The target was an Hpt domain-containing protein from Gammaproteobacteria.

Target sequence: MTSDQLLILPLLDKSVIQTMSNDVGADTCQQLSLLFIHELEQLLQKISLAIEQQQVSDVIDAVHILKNSAALYGAARLAWIASEIHEDTSYTTTELLQRSGDLVNIAQQTLFRYQAHFKDENKRKGFND

Starting binder sequence: MTKEERKRFLRLGVKISDKAKEILKEKYGIDDPEAKENALDYAFLYMFYYPDFEDDGIDEAAEEVVDKVLEMR

Predicted structure:
Amino acid sequence: MTSDQLLILPLLDKSVIQTMSNDVGADTCQQLSLLFIHELEQLLQKISLAIEQQQVSDVIDAVHILKNSAALYGAARLAWIASEIHEDTSYTTTELLQRSGDLVNIAQQTLFRYQAHFKDENKRKGFND
Amino acid sequence: MTKEERKRFLRLGVKISDKAKEILKEKYGIDDPEAKENALDYAFLYMFYYPDFEDDGIDEAAEEVVDKVLEMR
């Protein structure tokens, strides 16, 4: 899949969030969504540092966790690129680190999109509002 | 992730959280809102690391969640 095909996938799929809310209740869905935002912030920092230090195994480990959480929350674009990096064994080290940079960019956009969607309810993070 | 896989994942995470909350309350007398929030959070973090998790592992997972809640207090 090319970079252009990634742009078809949403940063936030609202239908997945709505289905989650129906399945676990609105309060639980909100709490889990805030957990996703918090974990995405942490994983972004880990992945960015691992890229700078060229620590491929640390990138893969963090991307594995991110793949699972992004898929659950309907972050389809992020989930797709995380899955590509985690599961595609054909990458050289250089290609993997370069593609992980693309992942960081998509993850930053995803983070902003989710923060905007849940801003009034981001009480766990205590981020400077 | 398919719709059915997501639904199973959510159900298992909630079951782990509910079991952990039960243990915290009954064994340790812990029932405050922060502990309950942490139990839910840690249950789902556990599930992210073990996506092939099955129903028969809920009690062990709940004990891990309880241990984490107690550690962070």

All structures and outcomes described here were computed predictions, and none was verified by measurement.

The E37I variant was predicted to bind about as strongly as the starting design, which served as the initial template. Glu37, in binder helix 2, lay against target Gln31 and also made a backbone hydrogen bond to it. Isoleucine lost the packing but kept the hydrogen bond, which suggested that the glutamate side chain added little in this setting. The template stayed unchanged.

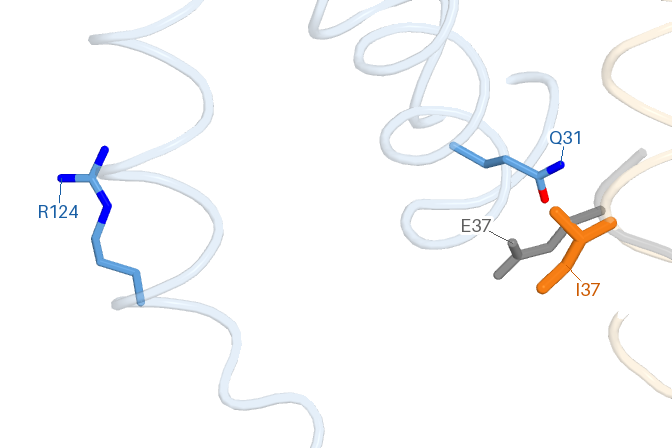
E37I is shown with target Gln31 and Arg124, with the old side chain in gray, the new one in orange and target residues in blue. Each close-up shows one of several predicted models, with close polar atoms joined by dashes; the text follows the consensus of the predictions, so the two can differ.

The next candidate modeled was D41S, and it appeared to impair binding. Asp41, in binder helix 2, hydrogen-bonded to target Gln31 and rested on Leu35. The shorter serine still met Leu35 but lost the hydrogen bond. Farther along the helix, binder Leu45 lost its contacts with target Leu35 and Glu39, while binder Phe48 gained packing against target Asn68. Aspartate may therefore have helped to seat the helix, and it was retained.

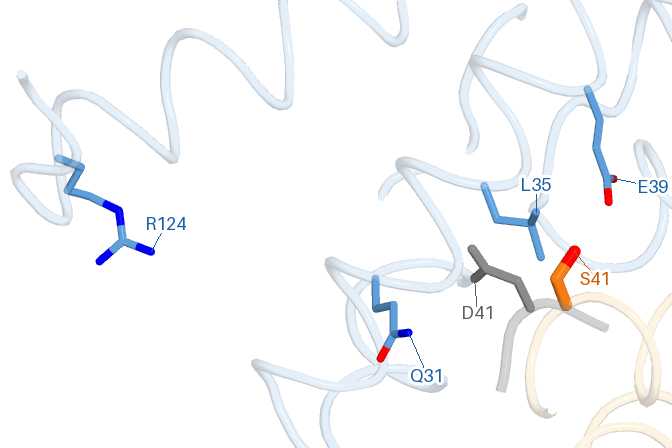
D41S is shown with target Gln31, Leu35, Glu39 and Arg124.

The prediction for R6K was a large setback. Arg6, in binder helix 1, packed against target Val16 and Leu72 and hydrogen-bonded to the backbone of Ala71 and Leu72. With lysine, the binder could not be placed reliably on the target. Since the positive charge was preserved, the likely requirement was arginine's reach and its guanidinium group, which can donate hydrogen bonds to neighboring carbonyls at once. The replacement was dropped.

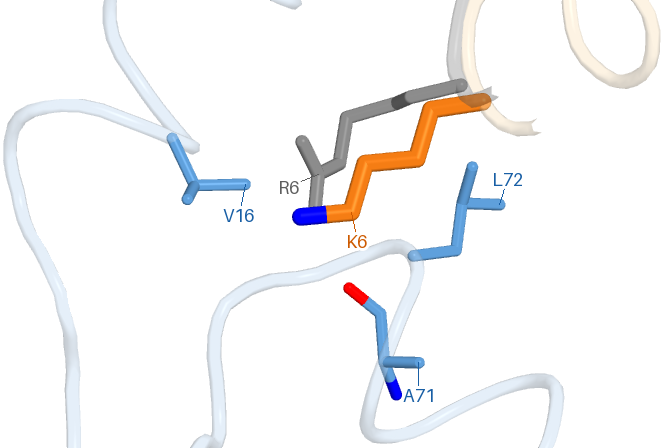
R6K is shown with target Val16, Ala71 and Leu72.

L40Q made the binder's predicted binding far worse. Leu40, in binder helix 2, sat against target Gln31 and Leu32, whereas the glutamine candidate had no dependable binding arrangement. Glutamine is similar in size to leucine, but its amide needs hydrogen-bond partners, which the side chain of target Leu32 could not offer. That mismatch was a plausible cause, and the template kept leucine.

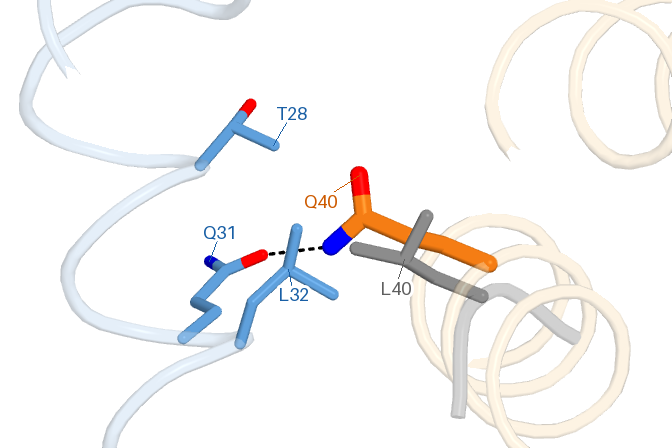
L40Q is shown with target Thr28, Gln31 and Leu32.

The F9M+S17A variant was expected to bind more strongly. Both replacements lay in binder helix 1. Phe9 had packed against target Leu72, which methionine only grazed, and position 17 had no consistent target contact as either serine or alanine. The contacts did not explain the gain. Alanine generally favors a helix more than serine does, but neither replacement was tried alone, so neither could take the credit. This candidate became the template.

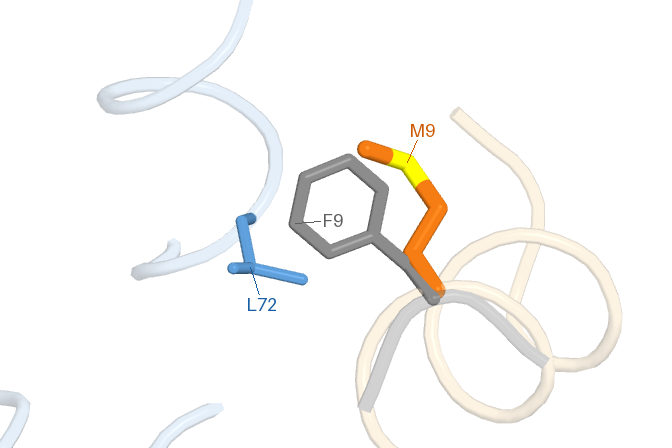
F9M is shown with target Leu72.

L40K+F44L was modeled on the new template, and it appeared to impair binding severely. Binder Leu40 and Phe44, a turn apart in helix 2, both touched target Leu32, with Leu40 also meeting target Gln31 and Phe44 reaching target Leu72. The candidate yielded no trustworthy complex and was set aside. Adding a charge beside this nonpolar patch and removing the aromatic ring could each have been harmful, but their effects could not be separated.

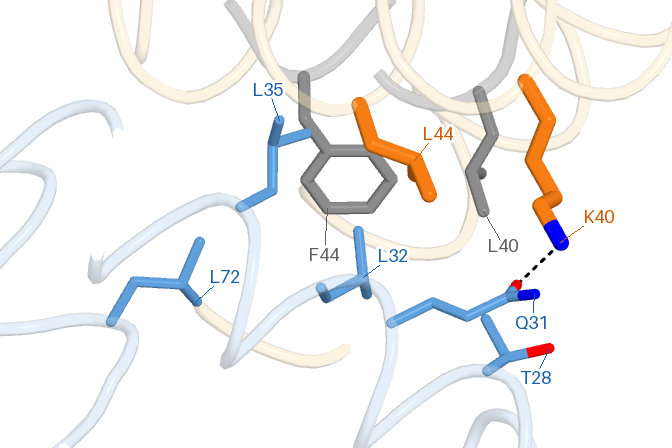
L40K+F44L is shown with target Thr28, Gln31, Leu32, Leu35 and Leu72.

F44V amounted to a large predicted setback. The ring of binder Phe44 spanned target Leu32 and Leu72, and with valine the binder's position on the target became uncertain. Valine is hydrophobic too, but it was probably too short to bridge the two leucines, and its branching near the backbone is less suited to a helix. Phe44 stayed in the template.

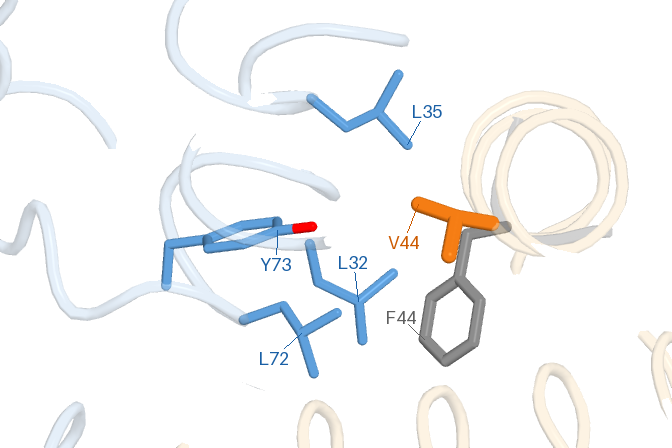
F44V, laid onto the template's pose, is shown with target Leu32, Leu35, Leu72 and Tyr73.

R6E made the design bind far worse in the prediction. No reliable arrangement emerged to replace the one in which binder Arg6 engaged target Val16, Ala71 and Leu72. A glutamate carboxylate cannot donate hydrogen bonds to backbone carbonyls, and it would tend to repel them. Because lysine had also fared badly, loss of the guanidinium group was a more consistent explanation than charge reversal alone. Arginine was kept.

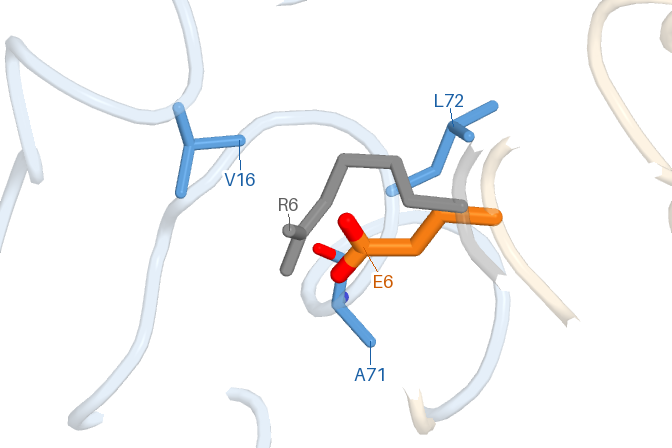
R6E is shown with target Val16, Ala71 and Leu72.

The E37I+F48A variant was computed to bind about as strongly as the template. In binder helix 2, Ile37 gave up the glutamate's packing and backbone hydrogen bond with target Gln31 and only brushed Leu35. Binder Phe48 had covered target Asn68, Ser69, Leu72 and Tyr73, while Ala48 made a backbone hydrogen bond to Asn68. Elsewhere, binder Tyr49 gained packing and a backbone hydrogen bond with target His64, target Leu35 met binder Leu40 instead of Leu45, and binder Asp41 lost its hydrogen bond to target Gln31. These gains and losses may have canceled out, and the pair was not adopted.

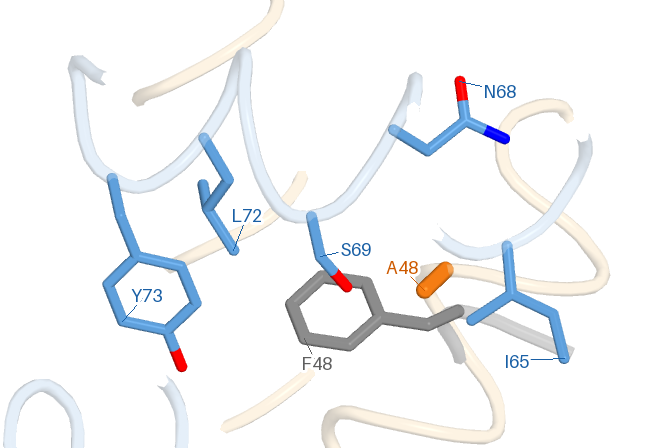
F48A is shown with target Ile65, Asn68, Ser69, Leu72 and Tyr73.

When L10F was modeled, it appeared to weaken binding greatly. Leu10, in binder helix 1, fitted among target Met20, Val24 and Leu72. Phenylalanine kept Met20 and Leu72 but exchanged Val24 for Leu32. The contacts remained hydrophobic, so the problem was probably shape, with a broad, rigid ring fitting poorly where a branched side chain had sat. The template retained Leu10.

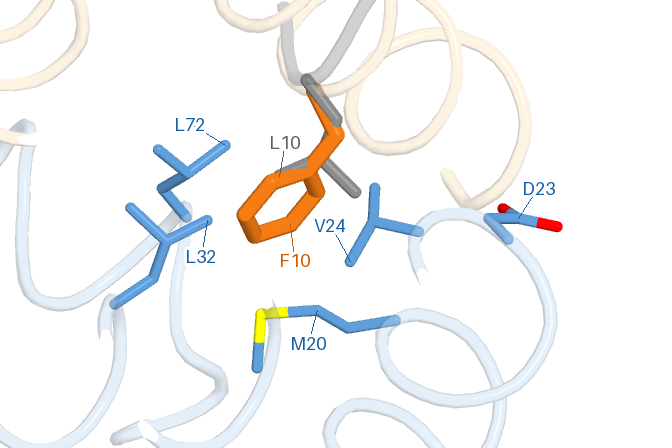
L10F is shown with target Met20, Asp23, Val24, Leu32 and Leu72.

The computed result for Y49E was a neutral change. Tyr49, in binder helix 2, leaned on target Ile65, while glutamate made only faint contact with His64 and Ile65. That an aromatic ring could give way to a charged side chain with so little effect suggested that this packing contributed little. The replacement was not carried forward.

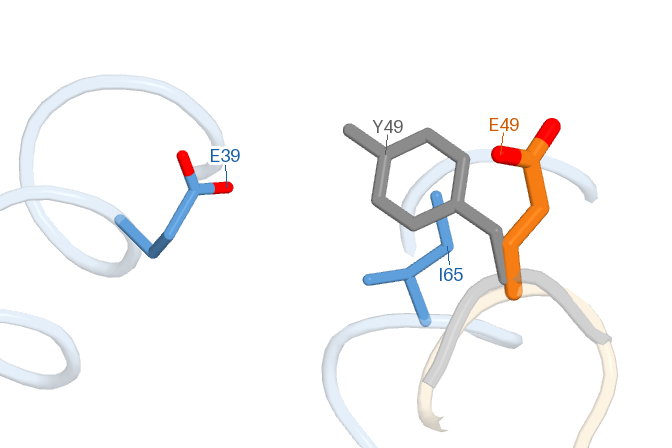
Y49E is shown with target Glu39 and Ile65.

F44M left the binder with far worse predicted binding. Methionine still reached target Leu32 but lost the contact that phenylalanine had made with Leu72. Target Gln31 also lost its hydrogen bonds with binder Glu37 and Asp41, along with its packing against Glu37. Together with the valine result, this suggested that hydrophobicity was insufficient and that the rigid ring helped to hold helix 2 in place. The candidate was discarded.

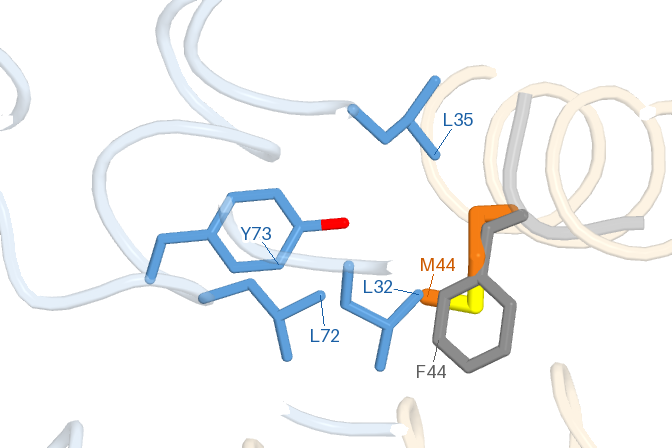
F44M is shown with target Leu32, Leu35, Leu72 and Tyr73.

The F48A variant, this time with no accompanying replacement, was predicted to bind more strongly. Binder position 48 lost its packing against target Asn68, Ser69, Leu72 and Tyr73 and recovered a backbone hydrogen bond to Asn68 that the starting design had also made. The ring may have crowded this surface, with alanine letting the helix settle more comfortably. The neutral result for E37I+F48A now suggested that Ile37 had offset the benefit. F48A joined F9M+S17A in the template.

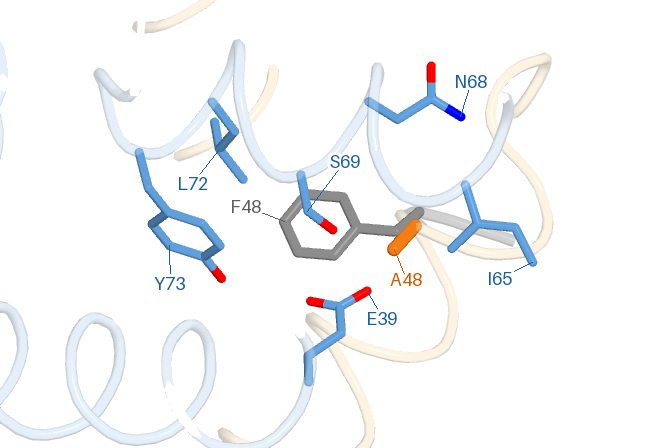
F48A is shown with target Glu39, Ile65, Asn68, Ser69, Leu72 and Tyr73.

The pair modeled next was M1Y+K68F, which appeared to impair binding. In the binder's N-terminal loop, Tyr1 lay against target Ala71 and Leu72 just as Met1 had. Binder position 68, in helix 3, had no lasting contact with the target before or after. The contacts thus offered no explanation, and the loss could not be assigned to either replacement. Neither was kept.

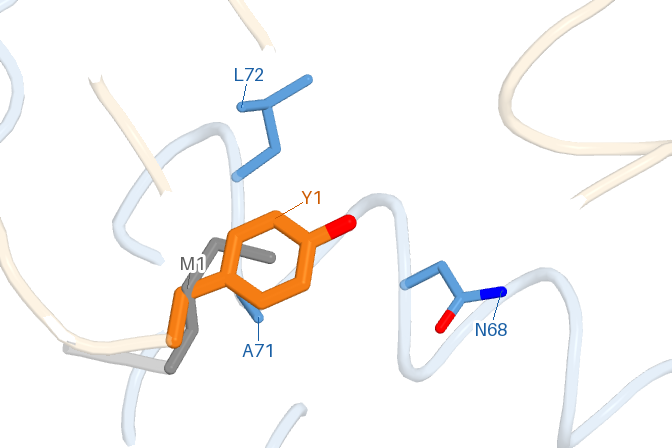
M1Y is shown with target Asn68, Ala71 and Leu72.

For L40F, the prediction was a major setback. Phenylalanine kept the leucine's contacts with target Gln31 and Leu32 and added Thr28. However, binder Glu37 lost its packing and backbone hydrogen bond with target Gln31, and binder Phe44 came away from target Leu72. The larger side chain probably displaced helix 2, gaining a local contact at the expense of its neighbors. Leu40 remained in the template.

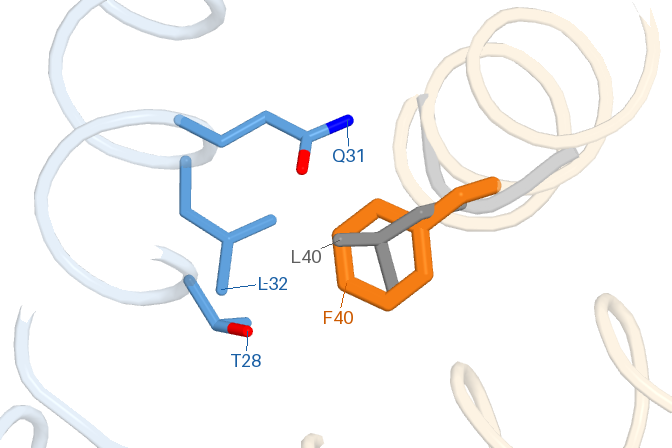
L40F is shown with target Thr28, Gln31 and Leu32.

K36R improved the design's predicted binding. Position 36, in binder helix 2, made no persistent contact with the target as either lysine or arginine, so the contacts did not account for the result. The charge was unchanged, and an indirect effect on the binder's own structure was only a possibility. The replacement was taken into the template.

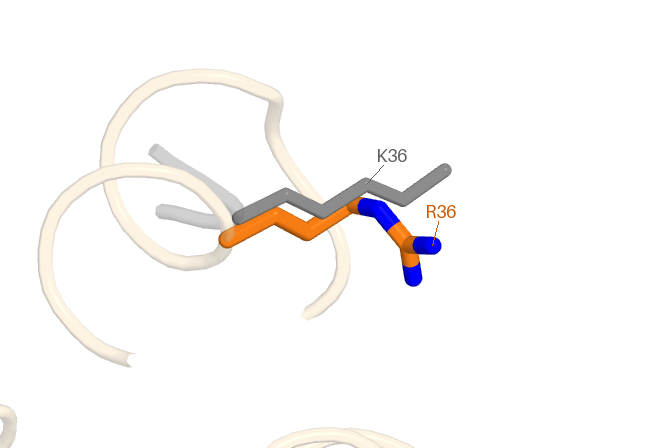
K36R is shown with no target residue close enough to be drawn.

The best design overall carried F9M+S17A+K36R+F48A. It was predicted to bind far better than the starting design, and its interface was modeled with confidence.

Final binder sequence: MTKEERKRMLRLGVKIADKAKEILKEKYGIDDPEARENALDYAFLYMAYYPDFEDDGIDEAAEEVVDKVLEMR

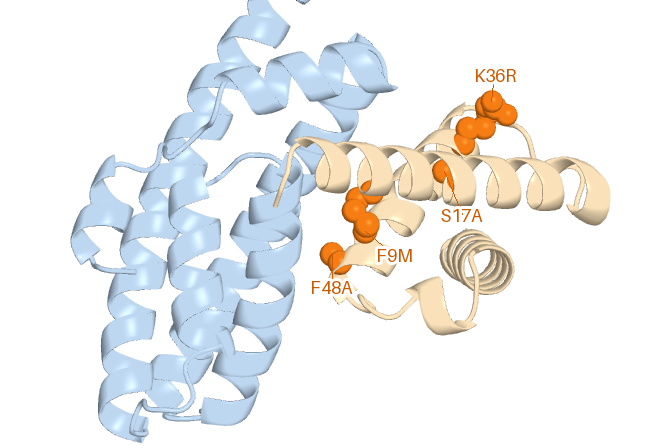
The whole final complex is shown with the target in pale blue, the binder in pale orange and the side chains that differ from the start as orange spheres.

The predictions favored a binder that covered the target's nonpolar surface around Met20, Leu32 and Leu72 with closely fitting side chains from two helices. In binder helix 1, this meant arginine at position 6, hydrogen-bonded to the backbone of target Ala71 and Leu72, and leucine at position 10. In helix 2, it meant leucine at position 40 against target Gln31 and Leu32, aspartate at position 41 to hydrogen-bond with Gln31, and phenylalanine at position 44 to bridge Leu32 and Leu72.

Around that core, the predictions preferred alanine to phenylalanine at binder position 48, next to target Asn68. They also favored binder Arg36 and the Met9 and Ala17 pair, for reasons the contacts did not reveal. Position 49 tolerated glutamate, while position 37 was better left as glutamate once Ala48 was present. The changes to avoid, on these predictions, were lysine or glutamate at binder position 6, a bulky ring at 10 or 40, a polar side chain at 40, serine at 41, a smaller or more flexible side chain at 44, and the M1Y+K68F pair.